Redesigning a minibinder against a polymerase beta nucleotidyltransferase domain-containing protein

The target was a polymerase beta nucleotidyltransferase domain-containing protein from Bacteroidota.

Target sequence: MTDLSFPLQNLDIAKAFLFGSSTKGTGRDFDILFISDDFEGVSRIKRAEKVKLNFLTENIDPICISEREFDRLTKQNSLFLSKILKSAILIYERQSS

Starting binder sequence: MSEREKRIKKMSLQELMNKAEIISSMIKNLEKEGAKKYAKLIKFLKSILKMLMKAIKEKEAQQ

The two are predicted to dock like this:
Amino acid sequence: MTDLSFPLQNLDIAKAFLFGSSTKGTGRDFDILFISDDFEGVSRIKRAEKVKLNFLTENIDPICISEREFDRLTKQNSLFLSKILKSAILIYERQSS
Amino acid sequence: MSEREKRIKKMSLQELMNKAEIISSMIKNLEKEGAKKYAKLIKFLKSILKMLMKAIKEKEAQQ
Repeated sequence: MTDLSFPLQNLDIAKAFLFGSSTKGTGRDFDILFISDDFEGVSRIKRAEKVKLNFLTENIDPICISEREFDRLTKQNSLFLSKILKSAILIYERQSS
Repeated sequence: MSEREKRIKKMSLQELMNKAEIISSMIKNLEKEGAKKYAKLIKFLKSILKMLMKAIKEKEAQQ
């Protein structure tokens, strides 16, 4: 059974970074990197859909990775991640409580 | 009814409050980084926050 409810399920964000041209205040869409354990085992397209539905907008252009993927790419000094983070601004980090 | 309004109606009070907290934190952090530089994004996030806060108040009034 195709579960269409996944994009509407709650999304717990660990971190979010503003990056790319969005840091220059141009364009219609905002480039945001979202990091969440809720992305584990989820296709890239469905991850983006979940973000847009949870934040009630089509105007975010998200890159969505799991915490595990973020840690791995960081430890490996991934060119993909380092390019994103070069000018990125941490705009949200989940507080432990 | 818009798609946005349909999504808001399906969200629980706790989900709405959680998303409002995340958006508020994003706004605060962007203001610290440069309120003038990020004014367009801040205005956009404030419009989302306004929708979330309205929905929260409506759900609280119905309890």

All structures and binding outcomes described here were computed, not measured.

The first design carried p.Lys6Arg, at a position in the binder's first helix with no lasting target contact. It ranked level with the starting sequence, which remained the parent sequence. Arginine kept the positive charge and likewise found no steady partner.

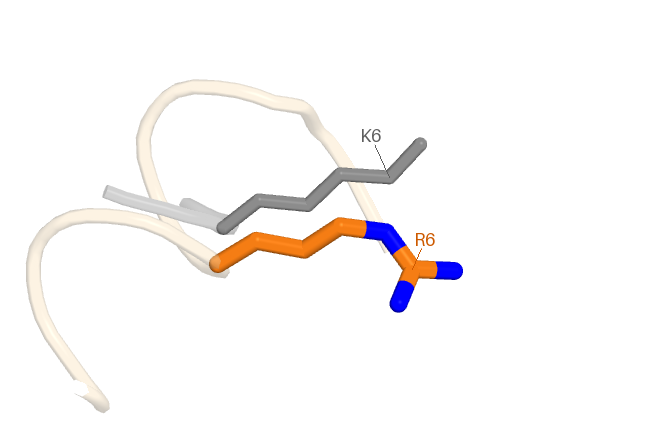
The p.Lys6Arg site, with the old side chain gray and the new one orange; target residues, blue in close-ups, are too distant to appear. Dashes in these pictures mark polar contacts in a single prediction; a bond that most other predictions lack is treated as absent in the text.

Next came p.Glu15His + p.Ile22Met + p.Asn29Leu + p.Phe44Ser. In helix 2, Glu15 had touched target Asn10, Ile22 had rested on target Phe55 and Tyr92, and Asn29 had hydrogen-bonded to the target's Ile91 backbone. Phe44, in helix 3, had covered target Phe30, Thr57 and Asn59. Predicted affinity fell sharply. No reliable pose emerged, so losing an aromatic ring and a hydrogen-bonding amide was only a possible explanation.

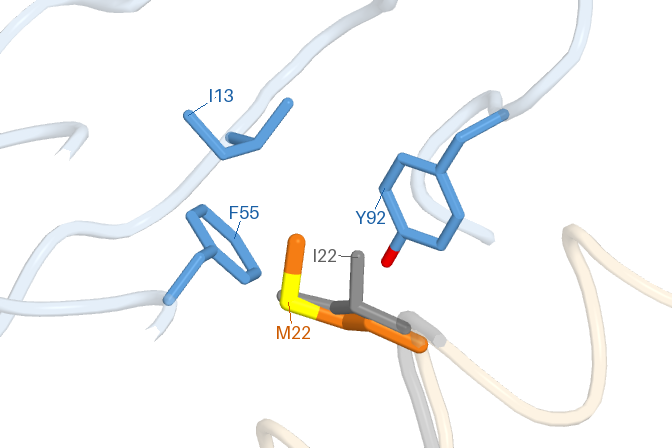
The p.Ile22Met replacement, overlaid on the parent pose beside target Ile13, Phe55 and Tyr92.

The design p.Arg4Ala + p.Glu15Arg + p.Met26Leu + p.Phe44Ile revisited two of those positions. It also replaced Arg4, bonded to the target's Leu56 backbone, and Met26, which lay against target Ile91 and Tyr92. It ranked far lower. Alanine could not supply arginine's hydrogen bond, but the pose was too uncertain to assign blame.

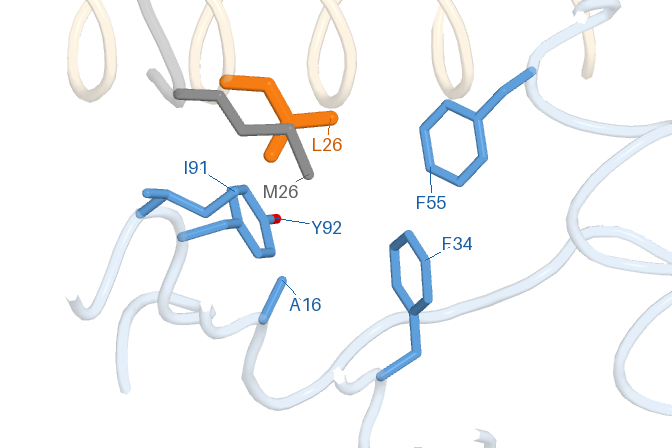
The p.Met26Leu replacement among target Ala16, Phe34, Phe55, Ile91 and Tyr92.

With p.Glu3Arg, the charge was reversed at a helix 1 position lacking any steady target partner. Computed binding went up, and this became the parent sequence. Arg3 made no lasting contact either, although binder Arg7 gained a hydrogen bond to target Asn54 and binder Phe44 reached target Ile60. The effect may have been indirect or electrostatic; the contacts did not settle it.

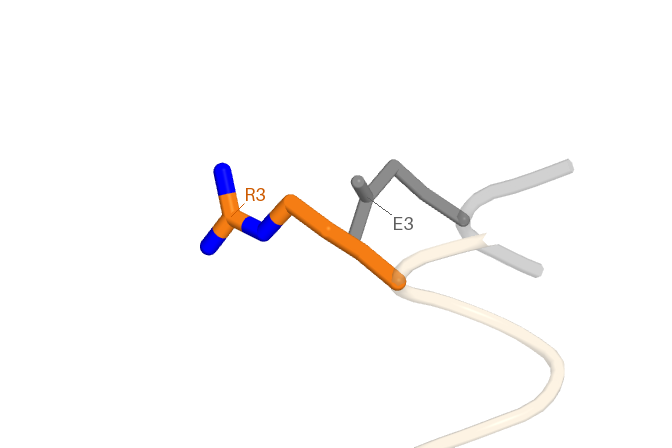
The p.Glu3Arg site, with no target residue near enough to show.

In p.Asn18Asp + p.Ile22Thr + p.Leu41Val + p.Leu52Ile, the outgoing Asn18 had grazed target Leu11, and Ile22 had spanned target Ile13, Phe55 and Tyr92. Leu41 had met target Leu18 and Phe30, and Leu52 target Leu56. The design came out far behind in the prediction. Val41 and Ile52 kept their partners, but Thr22 retained only Tyr92, suggesting that a small polar side chain suited this hydrophobic patch poorly.

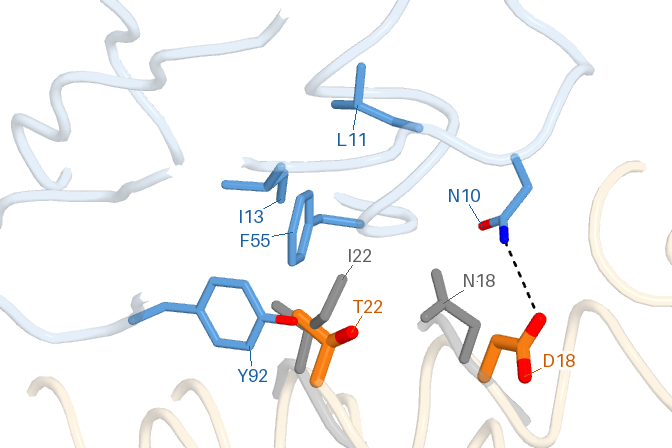
The replacements p.Ile22Thr + p.Asn18Asp near target Asn10, Leu11, Ile13, Phe55 and Tyr92.

The combination p.Lys10Leu + p.Asn29Asp + p.Leu41Ile + p.Ile48Phe involved all three helices. Lys10 had touched target Leu8 and Ile48 target Thr57, while Asn29 and Leu41 had the partners already described. It was predicted to diminish binding greatly, and the binder could not be placed reliably. Crowding by Phe48 or loss of Asn29's backbone bond therefore remained conjecture.

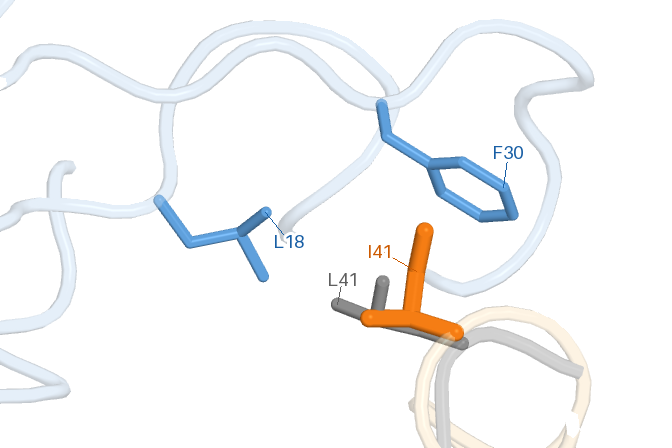
The p.Leu41Ile replacement, overlaid on the parent pose beside target Leu18 and Phe30.

Another design combined p.Ser25Thr + p.Tyr38Phe + p.Leu41Met + p.Met51Ile. Ser25 had touched target Tyr92, and Met51 target Leu56. Tyr38, a turn from Leu41, had covered target Leu18, Thr23 and Ile89 and hydrogen-bonded to the Thr23 backbone. Predicted affinity rose, and all four replacements entered the parent sequence. Phe38 kept the packing without that bond, Thr25 stayed on Tyr92, and Ile51 only brushed Leu56. Met41 added target Ile32 to Leu18 and Phe30, so its longer, flexible chain may have filled this hydrophobic patch better, though its contribution was not isolated.

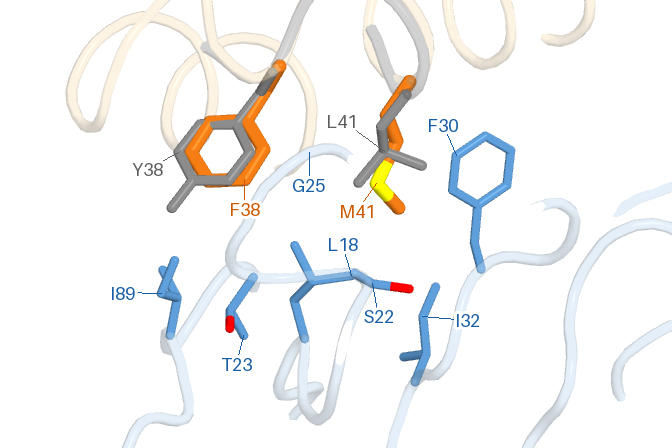
The replacements p.Tyr38Phe + p.Leu41Met against target Leu18, Thr23, Phe30, Ile32 and Ile89.

Aromatic side chains arrived with p.Arg4Trp + p.Glu15His + p.Ile22Trp + p.Leu52Trp. Arg4 and Leu52 had shared target Leu56, Glu15 had met target Asn10, and Ile22 had occupied its hydrophobic patch. Computed binding went down steeply. Trp22 additionally reached target Phe34 and Asn54, but Trp4 lacked the backbone bond, and binder Lys19 lost its packing against target Leu11 and Phe55. The bulky rings perhaps gained contacts at their neighbours' expense.

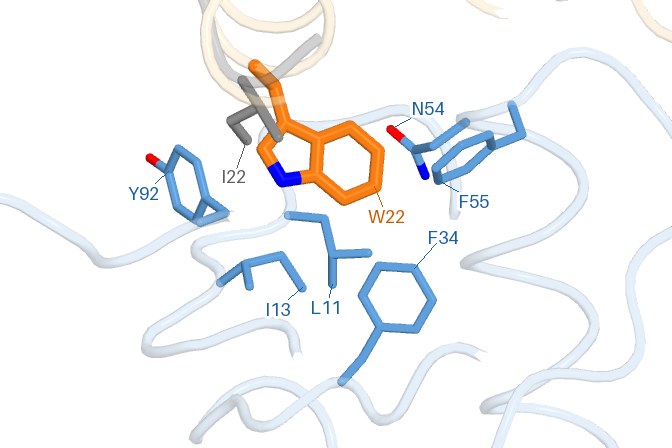
The p.Ile22Trp replacement among target Ile13, Phe34, Asn54, Phe55 and Tyr92.

Then came p.Met11Leu + p.Lys19Arg + p.Ile23Val + p.Leu52Ile. Lys19 had hydrogen-bonded to target Asn10 and the Leu11 backbone while lying along Asn54 and Phe55. Ile23 had touched target Phe55, Leu52 target Leu56, and the loop residue Met11 had skimmed target Asn54 and Leu56. This design ranked much lower. Arg19 bonded instead to target Asn54 and the Leu8 backbone, while binder Arg7 and Ile8 left target Leu56 and Ile52 scarcely reached it. Uncovering that leucine may have been costly.

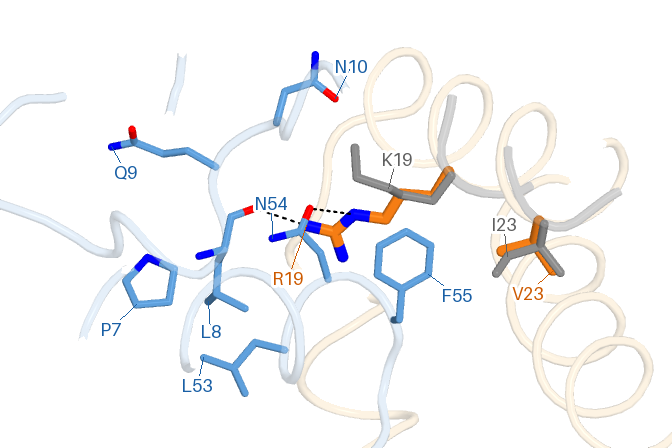
The replacements p.Lys19Arg + p.Ile23Val near target Leu8, Asn10, Asn54 and Phe55.

On its own, p.Lys19Met removed the amine that bonded to target Asn10 and Leu11. Predicted affinity was essentially unchanged, and the replacement was not kept. Met19 still lay against target Asn54 and Phe55, and binder Asn18 took over the Leu11 backbone bond. Lysine's charge thus appeared dispensable.

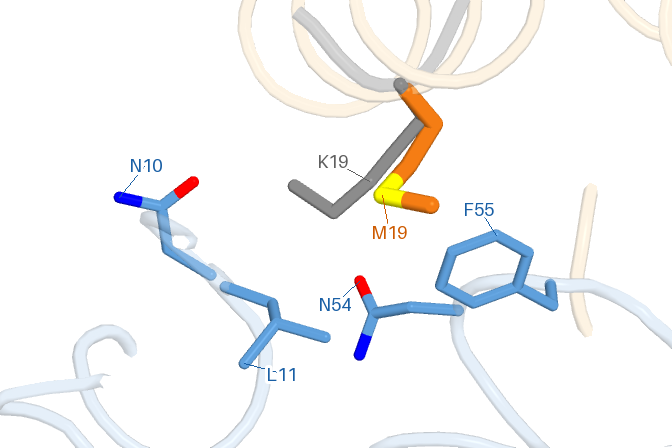
The p.Lys19Met replacement beside target Asn10, Leu11, Asn54 and Phe55.

The design p.Glu15Pro + p.Lys19Asn + p.Phe38Ile + p.Ile48Arg changed two partners of target Asn10, the ring over target Leu18, Thr23 and Ile89, and the isoleucine on target Thr57. In the prediction it came out far behind. Asn19 and Arg48 bonded to the target backbone at Asn54 and Leu56, respectively, but Ile38 kept only Ile89, and binder Lys37 and Met41 also lost contacts. Helix 3 may have been less well seated without the ring.

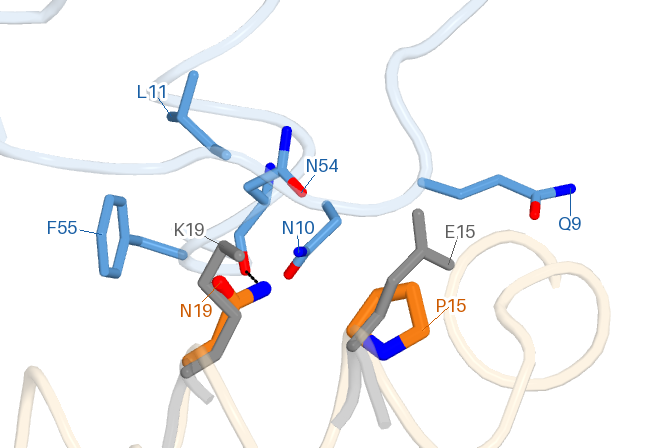
The replacements p.Lys19Asn + p.Glu15Pro near target Gln9, Asn10, Leu11, Asn54 and Phe55.

In p.Lys19Arg + p.Asn29Glu + p.Lys37Leu + p.Phe38Ala, Lys19 and Phe38 changed alongside two residues that bonded to the target backbone, Asn29 at Ile91 and Lys37 at Thr23. Predicted affinity fell a long way. Both bonds disappeared, Leu37 lay against target Ser22, and Ala38 had no steady partner. Lost hydrogen bonds and lost hydrophobic cover plausibly both contributed.

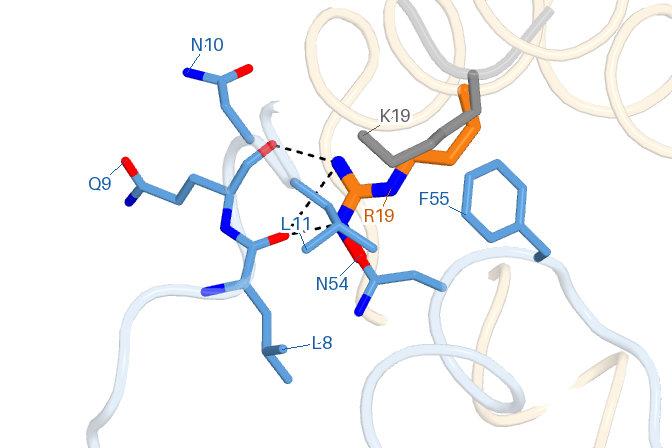
The p.Lys19Arg replacement among target Leu8, Gln9, Asn10, Leu11, Asn54 and Phe55.

The set p.Lys19Arg + p.Phe38Ile + p.Phe44Arg + p.Leu52Phe again altered Lys19 and Phe38, now with Phe44, on target Phe30, Thr57 and Asn59, and Leu52, on target Leu56. It was predicted to diminish binding severely. Arg19 bonded to target Asn54, Arg44 lost Thr57, and Ile38 only grazed target Leu18 and Ile89. The missing ring at position 38 was again a suspect, as was a charge beside target Phe30.

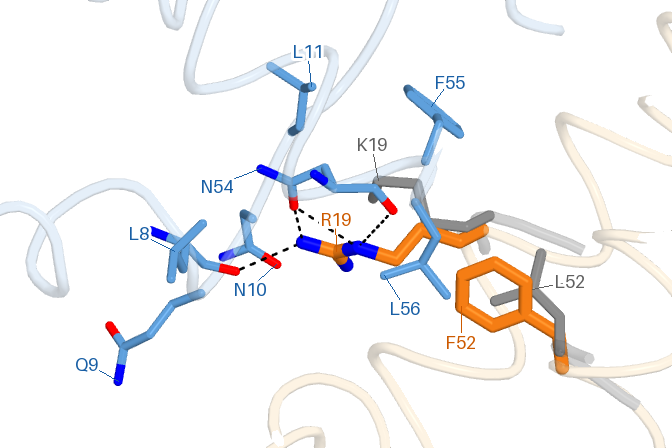
The replacements p.Lys19Arg + p.Leu52Phe near target Asn10, Asn54, Phe55 and Leu56.

With p.Arg4Lys + p.Phe38Tyr + p.Met41Leu + p.Phe44Met, two residues over target Leu18 reverted to their starting identities, while Arg4, bonded to target Leu56, and Phe44, on target Phe30, also changed. Computed binding held about steady, and the parent sequence stayed. Lys4 lost the backbone bond and Leu41 lost target Ile32, but Met44 touched target Phe30, Asn59 and Ile60. Gains and losses may have cancelled.

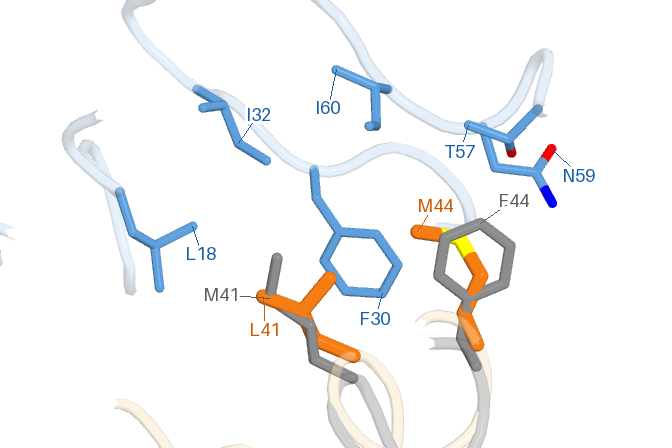
The replacements p.Phe44Met + p.Met41Leu against target Leu18, Phe30, Ile32, Thr57, Asn59 and Ile60.

The next design was p.Arg7Ile + p.Glu15Met + p.Lys19Met + p.Phe44Met. Arg7 had bonded to the target's Leu8 backbone and lain on its Leu53 and Leu56; Glu15 and Lys19 had shared target Asn10, and Phe44 had covered target Phe30. It ranked higher and became the parent sequence. Ile7 contacted target Leu4, Leu53 and Leu56, and Met15 spread across target Leu8, Gln9 and Asn10. Met19 rested on target Asn54 and Phe55, and Met44 on Phe30 alone. Hydrogen bonds appeared from binder Arg3 to target Thr2 and from binder Asn18 to target Asn10 and Leu11. Since Met19 and Met44 had each appeared in neutral designs, nonpolar packing at positions 7 and 15 was a plausible, unisolated source of the gain.

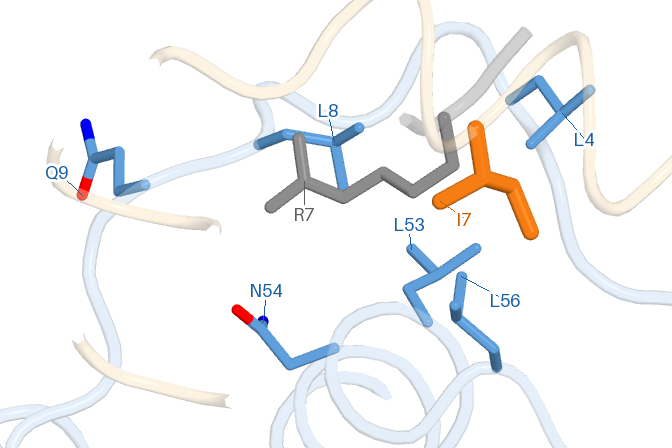
The p.Arg7Ile replacement among target Leu4, Leu8, Leu53 and Leu56.

In p.Ile8Phe + p.Ile23Met + p.Lys37Asp + p.Phe38Val, the isoleucines had touched target Leu56 and Phe55, respectively, while Lys37 and Phe38 had held the region around target Thr23. Computed binding went down heavily. Phe8 and Met23 kept their partners, but Asp37 lost the backbone bond and Val38 hardly reached target Leu18. This again suggested that a small aliphatic residue could not stand in for the ring.

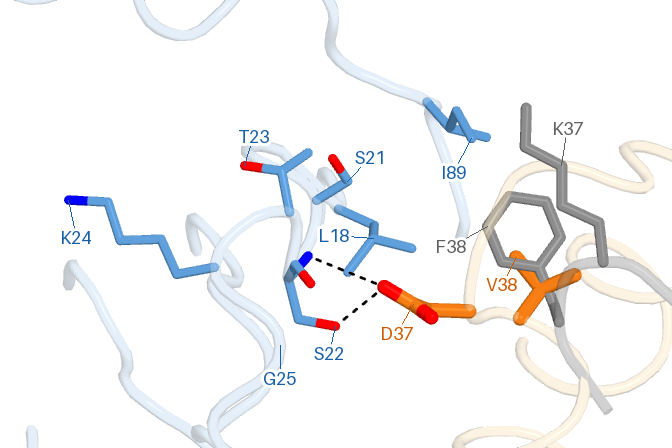
The replacements p.Phe38Val + p.Lys37Asp near target Leu18, Ser22, Thr23, Lys24 and Ile89.

The single replacement p.Leu52Ile shifted the branch point of a side chain resting on target Leu56. It came out about even in the prediction and was not retained. Ile52 kept that contact, suggesting that other replacements drove the earlier losses in designs containing it.

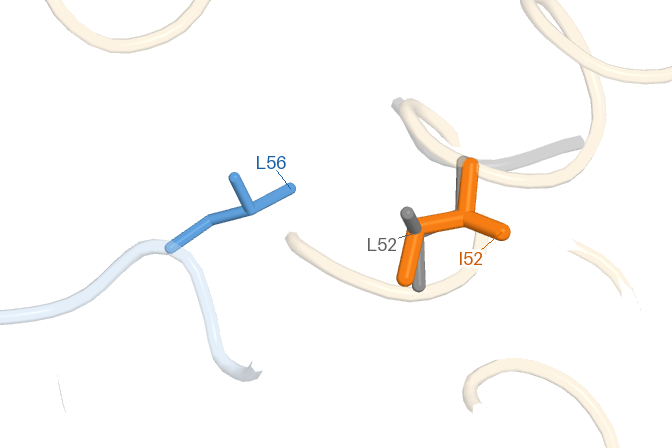
The p.Leu52Ile replacement beside target Leu56.

With p.Glu21Gln, a helix 2 residue hydrogen-bonded to target Tyr92 lost its charge. The design ranked about the same, leaving the parent sequence in place. Glutamine preserved the bond, which apparently did not require a carboxylate.

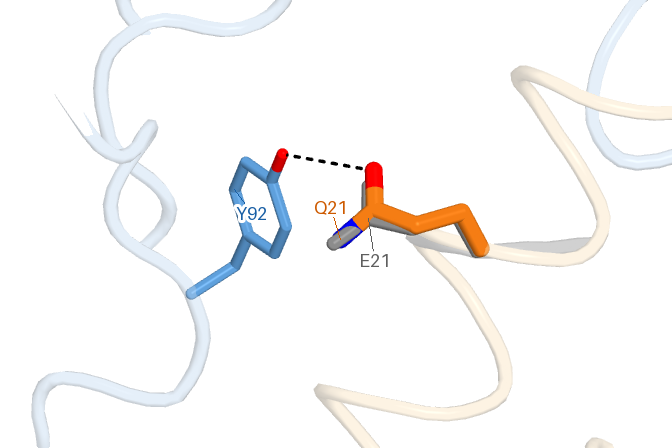
The p.Glu21Gln replacement beside target Tyr92.

The best design overall carried p.Glu3Arg + p.Arg7Ile + p.Glu15Met + p.Lys19Met + p.Ser25Thr + p.Tyr38Phe + p.Leu41Met + p.Phe44Met + p.Met51Ile. It ranked far higher than the start, with a confidently predicted interface.

Final binder sequence: MSRREKIIKKMSLQMLMNMAEIISTMIKNLEKEGAKKFAKMIKMLKSILKILMKAIKEKEAQQ

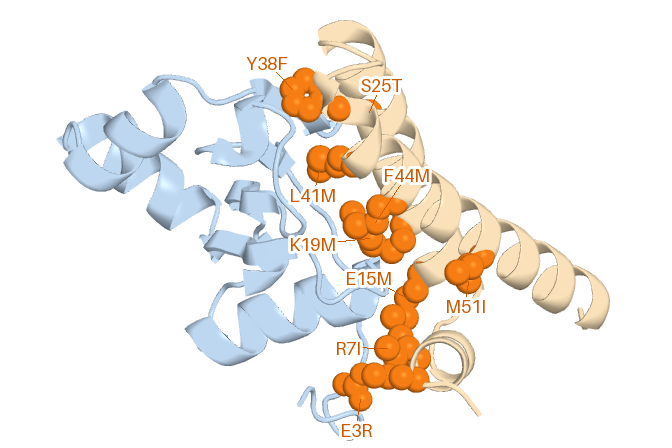
The final complex, with the target pale blue, the binder pale orange and the changed side chains as orange spheres.

The predictions favored moderately sized hydrophobic side chains across three target regions. Binder Ile7, Ile8, Ile48 and Leu52 surrounded target Leu56, with binder Met15 on nearby target Leu8. Binder Met19, Ile22, Ile23 and Met26 covered the surface formed by target Phe55, Ile91 and Tyr92. Around target Leu18, Phe30 and Ile89, the preferred binders had an aromatic ring at position 38, methionine or leucine at 41, and methionine or phenylalanine at 44. Arginine was favored over glutamate at position 3, and binder Arg4, Asn18, Asn29 and Lys37 supplied hydrogen bonds to the target backbone.

The predictions disfavored designs with alanine, valine or isoleucine at binder position 38, threonine, methionine or tryptophan at 22, arginine or asparagine at 19, or replacements of Asn29 or Lys37. Those changes always came with others, so their individual costs remained uncertain.